The target is the sulfur carrier subunit of molybdopterin synthase from an unclassified gammaproteobacterium. The site spans a strand surface, nearby loops, the edge of a helix and the C-terminal tail.

Target sequence: MAVTVKFFANLRESVGISSTTVEYVPDMKIADVWKAAAKGKERPLGMLTAVNMEYAKDDVVIRDNDEVAFFPMVSGG

Starting minibinder, 83 residues: SERARRARANALDDLGFYVRAHRHLIPRNREGAAFFQQQALNLLRNLVRSDRENADRYRRLYRMLASGQVDETIRAAEEFAAE

Computed backbone of the complex, before any changes:
């Protein structure tokens, strides 16, 4: 009945936490996960998401006990 | 300094996530595995420039990952983060 949420790179700093858990609800989407976990911060444009270590598009349905990671794309320089 | 140590630890945690995602996807999704490998390699290139004191260690991690030594890269990054 929970989703684990992790924030990497500059998201860790802007959201203010590196990890949290949120309550799982049926039909939960990535946007819902962000709203529940990010403490009122706006979701950055170009942010990427992984669900259970797989790159995920915004239309993926989240399931109970999923791990959702938010991270920016890392530019090579 | 404590600030520098924390910044390094955070960067190495980011690296660990990318390399573990890369490893996870190798048998499952070749394009996804390549994507996370590239994120890890880009991060290491950035670290060579931004944390010059440790540049040789980041270059070694880069060569290990690029040559396919994935588990060794994870272990070395974890050891470095613990220092």

All structures and binding outcomes here are computed, not measured. Each trial alters the incumbent, the best design so far, and is compared with it.

What is the expected outcome of F17M with N46R? Binding is likely impaired. In the binder's first helix, Phe17 lies against target Phe8, Ala69 and Phe71; in its second, Asn46 hydrogen-bonds to the backbone of target Ser75. The variant cannot be placed reliably, and either the lost ring or the longer, charged side chain could be responsible.

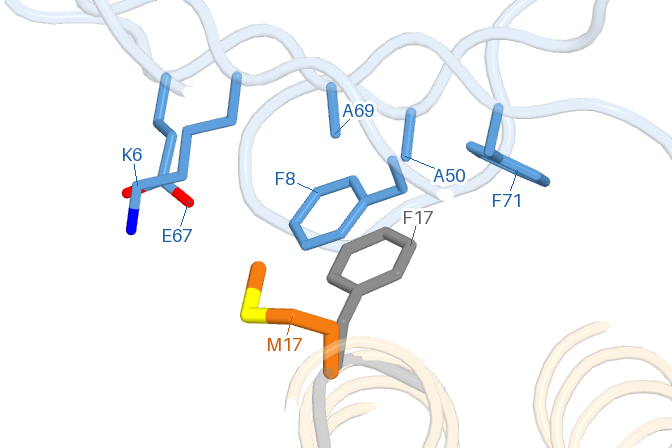
F17M laid onto the earlier pose near target Phe8, Ala69 and Phe71, with the old side chain gray, the new orange and target residues blue. Throughout, dashed lines are the polar contacts of just the one model drawn; the discussion ignores those that don't recur across predictions.

Suppose N10H and N46Q were present: would the design bind more poorly? Yes, the prediction is poorer. Binder Asn10, in the first helix, rests against target Arg12, and histidine puts a ring there. Glutamine keeps the amide at binder position 46 but lengthens its reach. With the binding geometry uncertain, this trial cannot separate their effects.

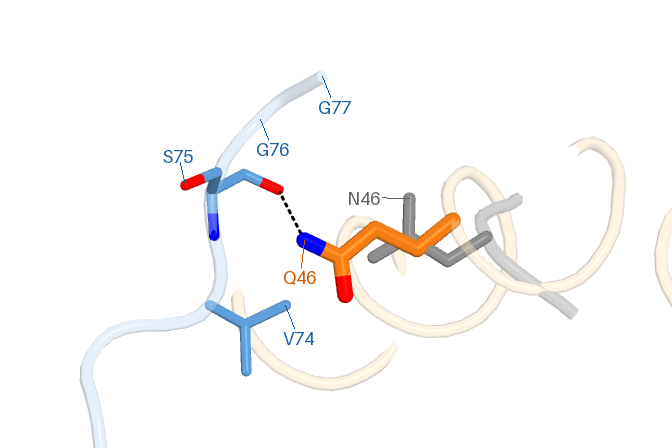
N46Q beside target Val74, Ser75, Gly76 and Gly77.

Would a variant with Q39T and N42S bind better or worse? Worse, by prediction. Gln39 and Asn42, in the binder's second helix, both hydrogen-bond to the backbone of target Val74, and Asn42 also lies along Ser75 and Gly76. No dependable complex emerges, perhaps because two short hydroxyl side chains cannot reach the tail as the amides do.

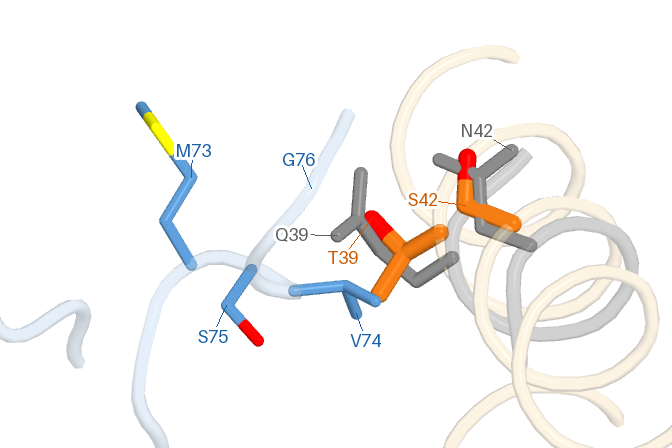
Q39T and N42S near target Met73, Val74, Ser75 and Gly76.

Do F17I and L43Q leave the target more firmly bound? No, less firmly in the model. Branched isoleucine replaces the binder's flat Phe17 ring, while second-helix Leu43, which only grazes target Val74, turns polar. The variant's placement is unresolved. Both pairs tried so far at position 17 remove its ring, which suggests, without proving, that it matters.

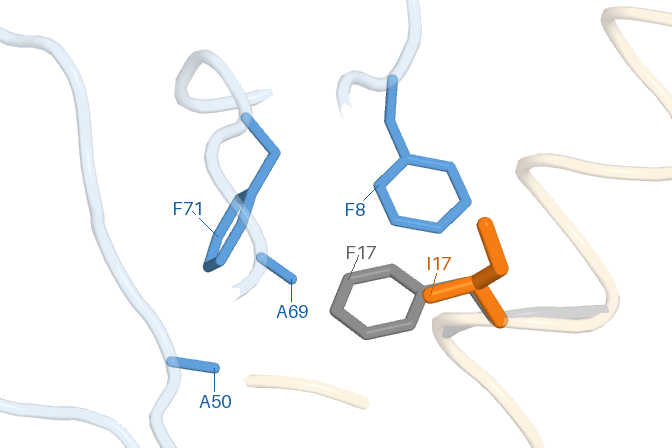
F17I laid onto the earlier pose near target Phe8, Ala50, Ala69 and Phe71.

Would you expect Q69L to help the binder engage the target? No, predicted engagement seems unaffected. Binder position 69 sits in a loop and makes no lasting target contact as either residue, so the added hydrophobicity has no evident partner.

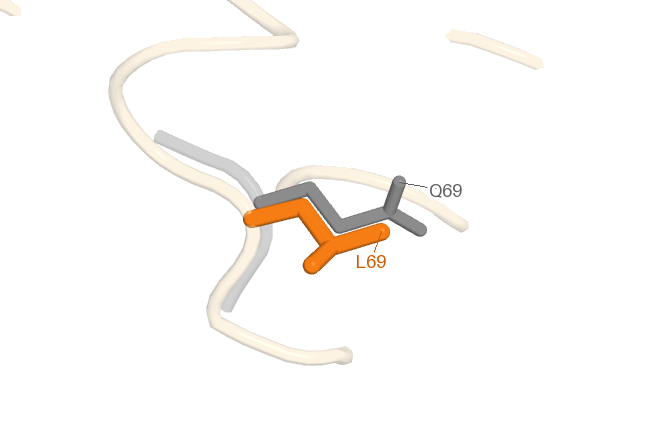
Q69L, with no target residue close enough to be drawn.

If the incumbent acquires N42T, which way does binding move? Probably nowhere; the prediction stays about flat. Binder Thr42 still touches target Val74 but gives up the backbone hydrogen bond and the contacts with Ser75 and Gly76. Binder Gln39 also trades its hydrogen bond for packing against Val74. Nonpolar contact may compensate, so these bonds appear dispensable here.

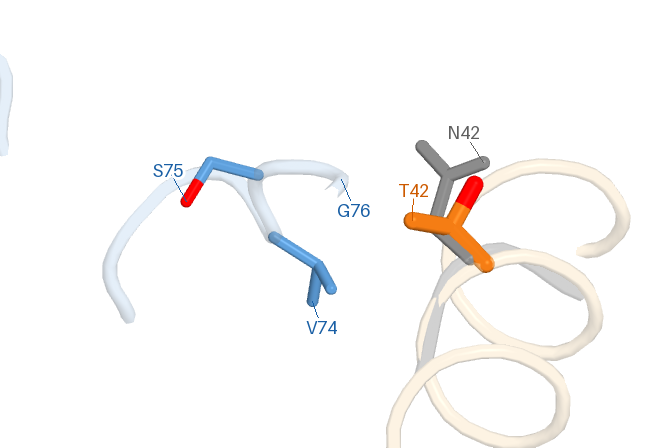
N42T beside target Val74, Ser75 and Gly76.

How should F36V with N42Y compare with the incumbent? Predicted binding is likely impaired. Valine removes the second-helix ring with which binder Phe36 meets target Phe71, while tyrosine adds a large ring beside the target's tail. Crowding at the tail is possible, but the docking is uncertain and neither substitution is isolated.

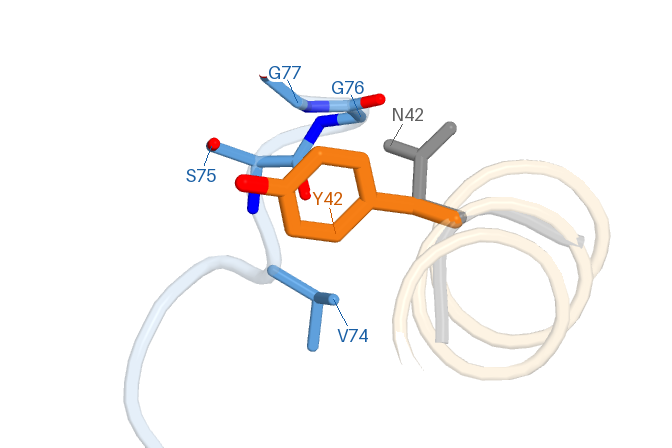
N42Y laid onto the earlier pose near target Val74, Ser75, Gly76 and Gly77.

Suppose R45Y were present: would binding suffer? No, it is computed to be about as good as before. Arg45, in the binder's second helix, hydrogen-bonds to the backbone of target Gly76, whereas tyrosine leans against Gly77. This end of the tail seems to accept either kind of contact.

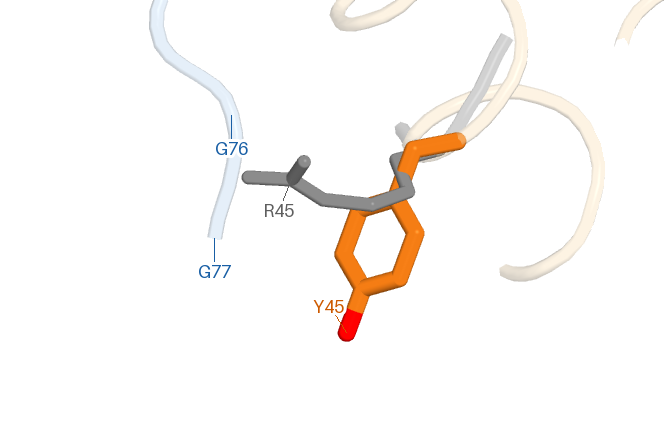
R45Y beside target Gly76 and Gly77.

Is the H24R variant a better or worse binder? Worse; predicted binding drops. His24, in the binder's first helix, sits against target Met53, and with arginine the complex is no longer well defined. A compact ring may suit the methionine better than a long, charged chain does.

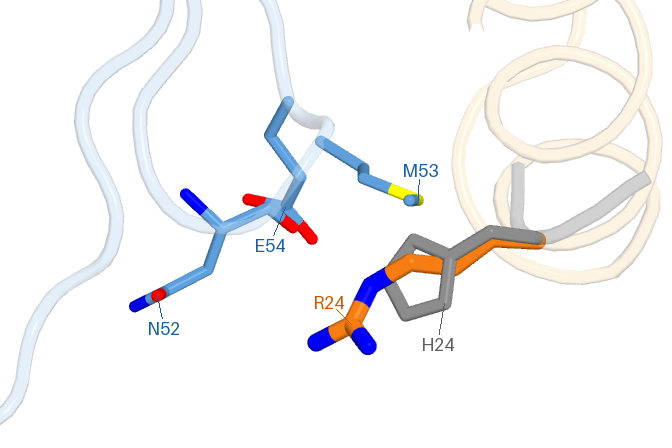
H24R near target Asn52, Met53 and Glu54.

Do D14F and A21M, both in the first helix, hold the target more firmly? Yes, far more firmly in the model, and this variant becomes the incumbent. Binder Asp14 touches target Phe8 and Ala9, with a hydrogen bond to the Ala9 backbone and a salt bridge to Arg12. Phenylalanine gives up both polar links, keeps the packing and extends it to Pro72 and Val74. Binder Ala21 scarcely reaches target Met53, while methionine meets Ala50, Met53 and Glu54.

Binder Asn10 loosens from target Arg12, and binder Leu25 from target Glu54. Covering more nonpolar surface plausibly outweighs these losses, though the credit belongs to the pair.

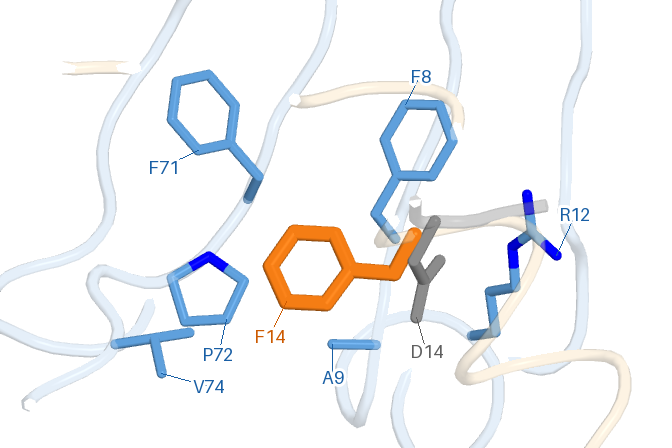
D14F among target Phe8, Ala9, Arg12, Phe71, Pro72 and Val74.

Would you expect F14H with R49H to help? No, they are predicted to hinder engagement severely. Histidine puts a smaller, polar ring where binder Phe14 covers target Phe8, Ala9, Pro72 and Val74. Arg49, in the binder's second helix, only brushes target Gly76. That makes position 14 the likelier culprit, although the variant yields no trustworthy structure.

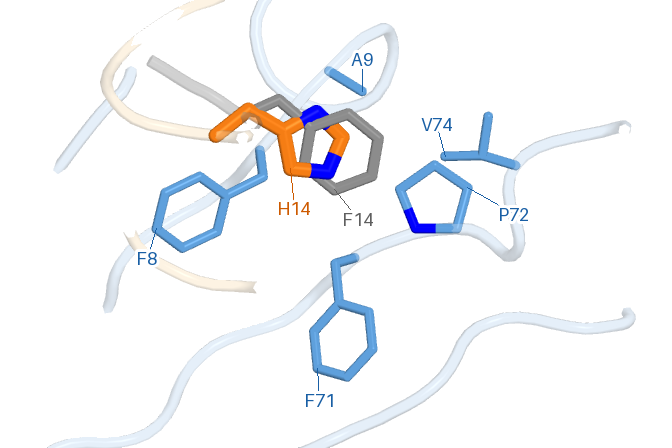
F14H near target Phe8, Ala9, Phe71, Pro72 and Val74.

Where does binding go if the incumbent acquires F17Y and R49Y? Sharply downward, by prediction. Binder Tyr17 keeps the contacts with target Phe8, Ala69 and Phe71 and adds Met53, while binder Tyr49 loses a marginal touch on target Gly76. These contacts do not explain the drop. Burying a hydroxyl in a nonpolar patch is one possible cost.

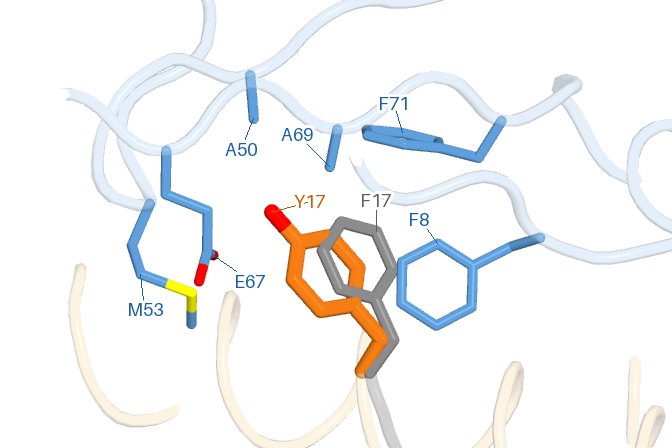
F17Y among target Phe8, Met53, Ala69 and Phe71.

What outcome is expected for N10A? Binding is likely much impaired. Binder position 10 makes only glancing contact with target Arg12 both before and after the amide is removed, so the contacts leave this result unexplained.

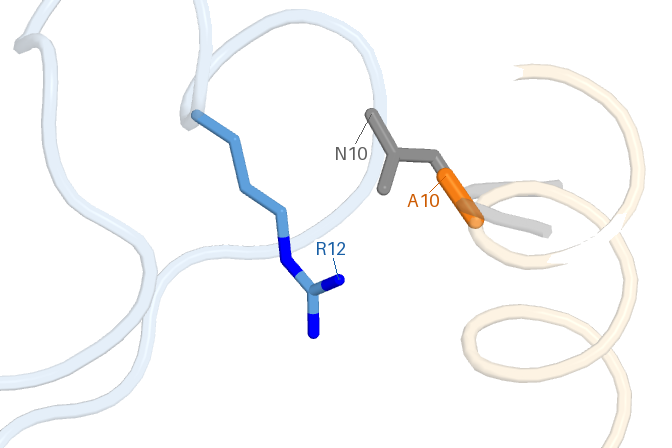
N10A beside target Arg12.

Suppose D13Y and F36W were present: would the design be a poorer binder? Yes, a far poorer one by prediction. Tyrosine removes the charge with which first-helix Asp13 forms a salt bridge to target Arg12, and tryptophan enlarges the binder ring facing target Phe71. Either could be costly, and no reliable binding mode is found.

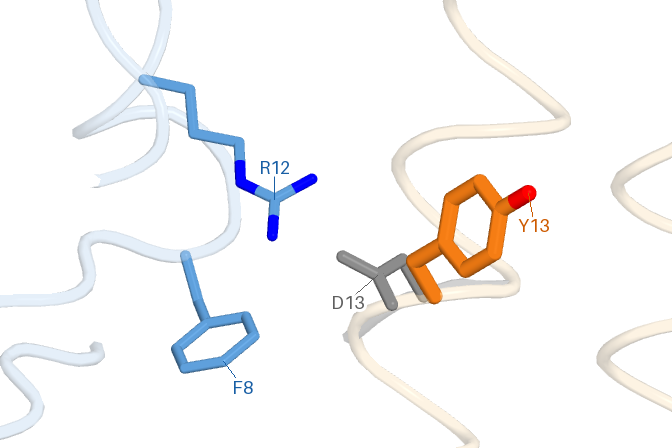
D13Y laid onto the earlier pose near target Phe8 and Arg12.

Would a variant carrying only N46Q hold the target more tightly or more loosely than the incumbent? Neither; the prediction is about the same. Binder Gln46 loses the hydrogen bond to target Ser75 and merely skims Val74, while binder Leu43 settles against that valine. Again the tail seems to tolerate exchanging a hydrogen bond for packing.

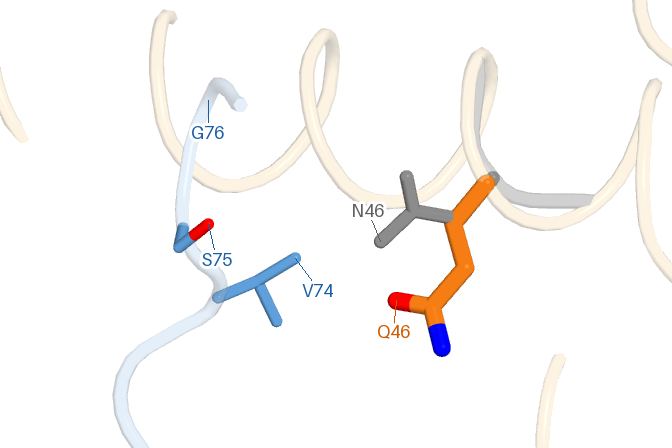
N46Q beside target Val74, Ser75 and Gly76.

Do D13Y and F14Y leave the target more firmly bound? No, far less firmly in the model, with no settled arrangement. The binder loses the Asp13 charge opposite target Arg12 and brings a hydroxyl to the nonpolar patch under its Phe14. Both pairs containing D13Y fare badly, which hints that the salt bridge matters, though it is never removed alone.

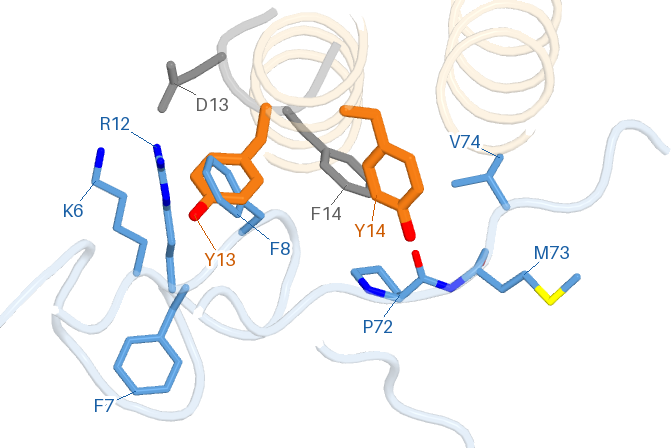
D13Y and F14Y laid onto the earlier pose near target Phe8, Arg12, Pro72 and Val74.

Would you expect N10H alone to help? No, it is predicted to hinder engagement greatly. The binder's light contact with target Arg12 gives way to an uncertain complex. Since alanine also fares badly, asparagine's particular size and polarity may be needed. The result also points to N10H in the earlier pairing with N46Q, albeit on a different incumbent.

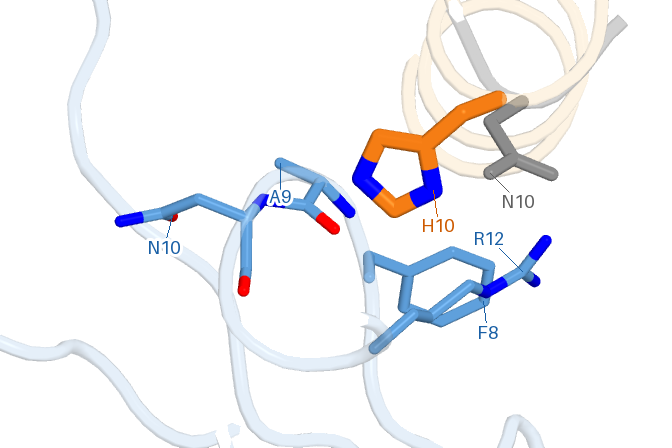
N10H laid onto the earlier pose near target Phe8, Ala9 and Arg12.

If the incumbent acquires F36A, which way does binding move? Strongly upward, by prediction, and the substitution is kept. Binder position 36 gives up its contact with target Phe71 and just grazes Tyr55. Binder Met21 now reaches both of those rings and binder Phe17 gains target Met53, although binder Tyr18 leaves target Val74. Removing bulk may let the first helix seat more closely. The earlier loss with F36V is no contradiction, since it came with N42Y and before Met21 was present.

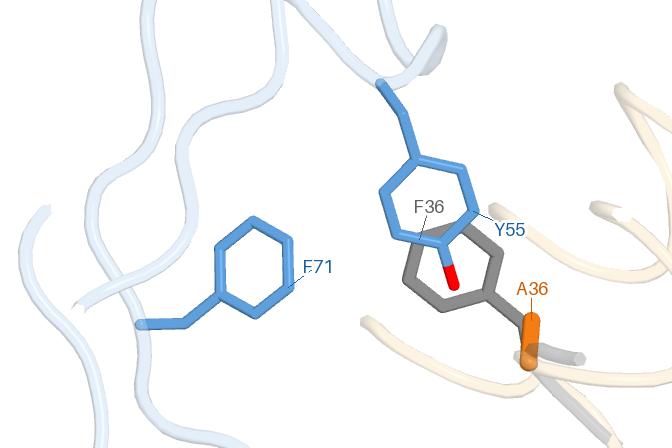
F36A near target Tyr55 and Phe71.

The best design overall carries D14F, A21M and F36A. Its modelled interface is confident, and it is predicted to bind far better than the starting design.

Final sequence: SERARRARANALDFLGFYVRMHRHLIPRNREGAAFAQQQALNLLRNLVRSDRENADRYRRLYRMLASGQVDETIRAAEEFAAE

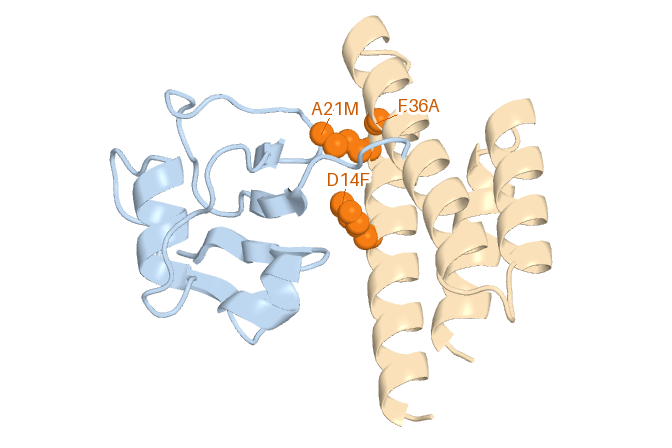
The final complex, with the target pale blue, the binder pale orange and side chains that differ from the start as orange spheres.

The predictions favor a hydrophobic face on the binder's first helix. Phe14 covers target Phe8, Ala9, Phe71, Pro72 and Val74; Phe17 meets Phe8, Met53, Ala69 and Phe71; and flexible Met21 spans Ala50, Met53, Glu54, Tyr55 and Phe71. A small alanine at binder position 36 appears to make room for this packing.

At the edges, they favor keeping three polar binder residues: Asp13 for its salt bridge to target Arg12, and Asn10 and His24, which in the final model hydrogen-bond to the backbones of target Ala9 and Asn52. The second helix follows the target's tail more forgivingly, with single substitutions tolerated at binder positions 42, 45 and 46.

The predictions argue against alanine or histidine at binder position 10 and arginine at 24. On the weaker evidence of paired substitutions, they also discourage polar rings at 14 or 17, losing the ring at 17 or the charge at 13, enlarging 36, and shortening 39 and 42 together.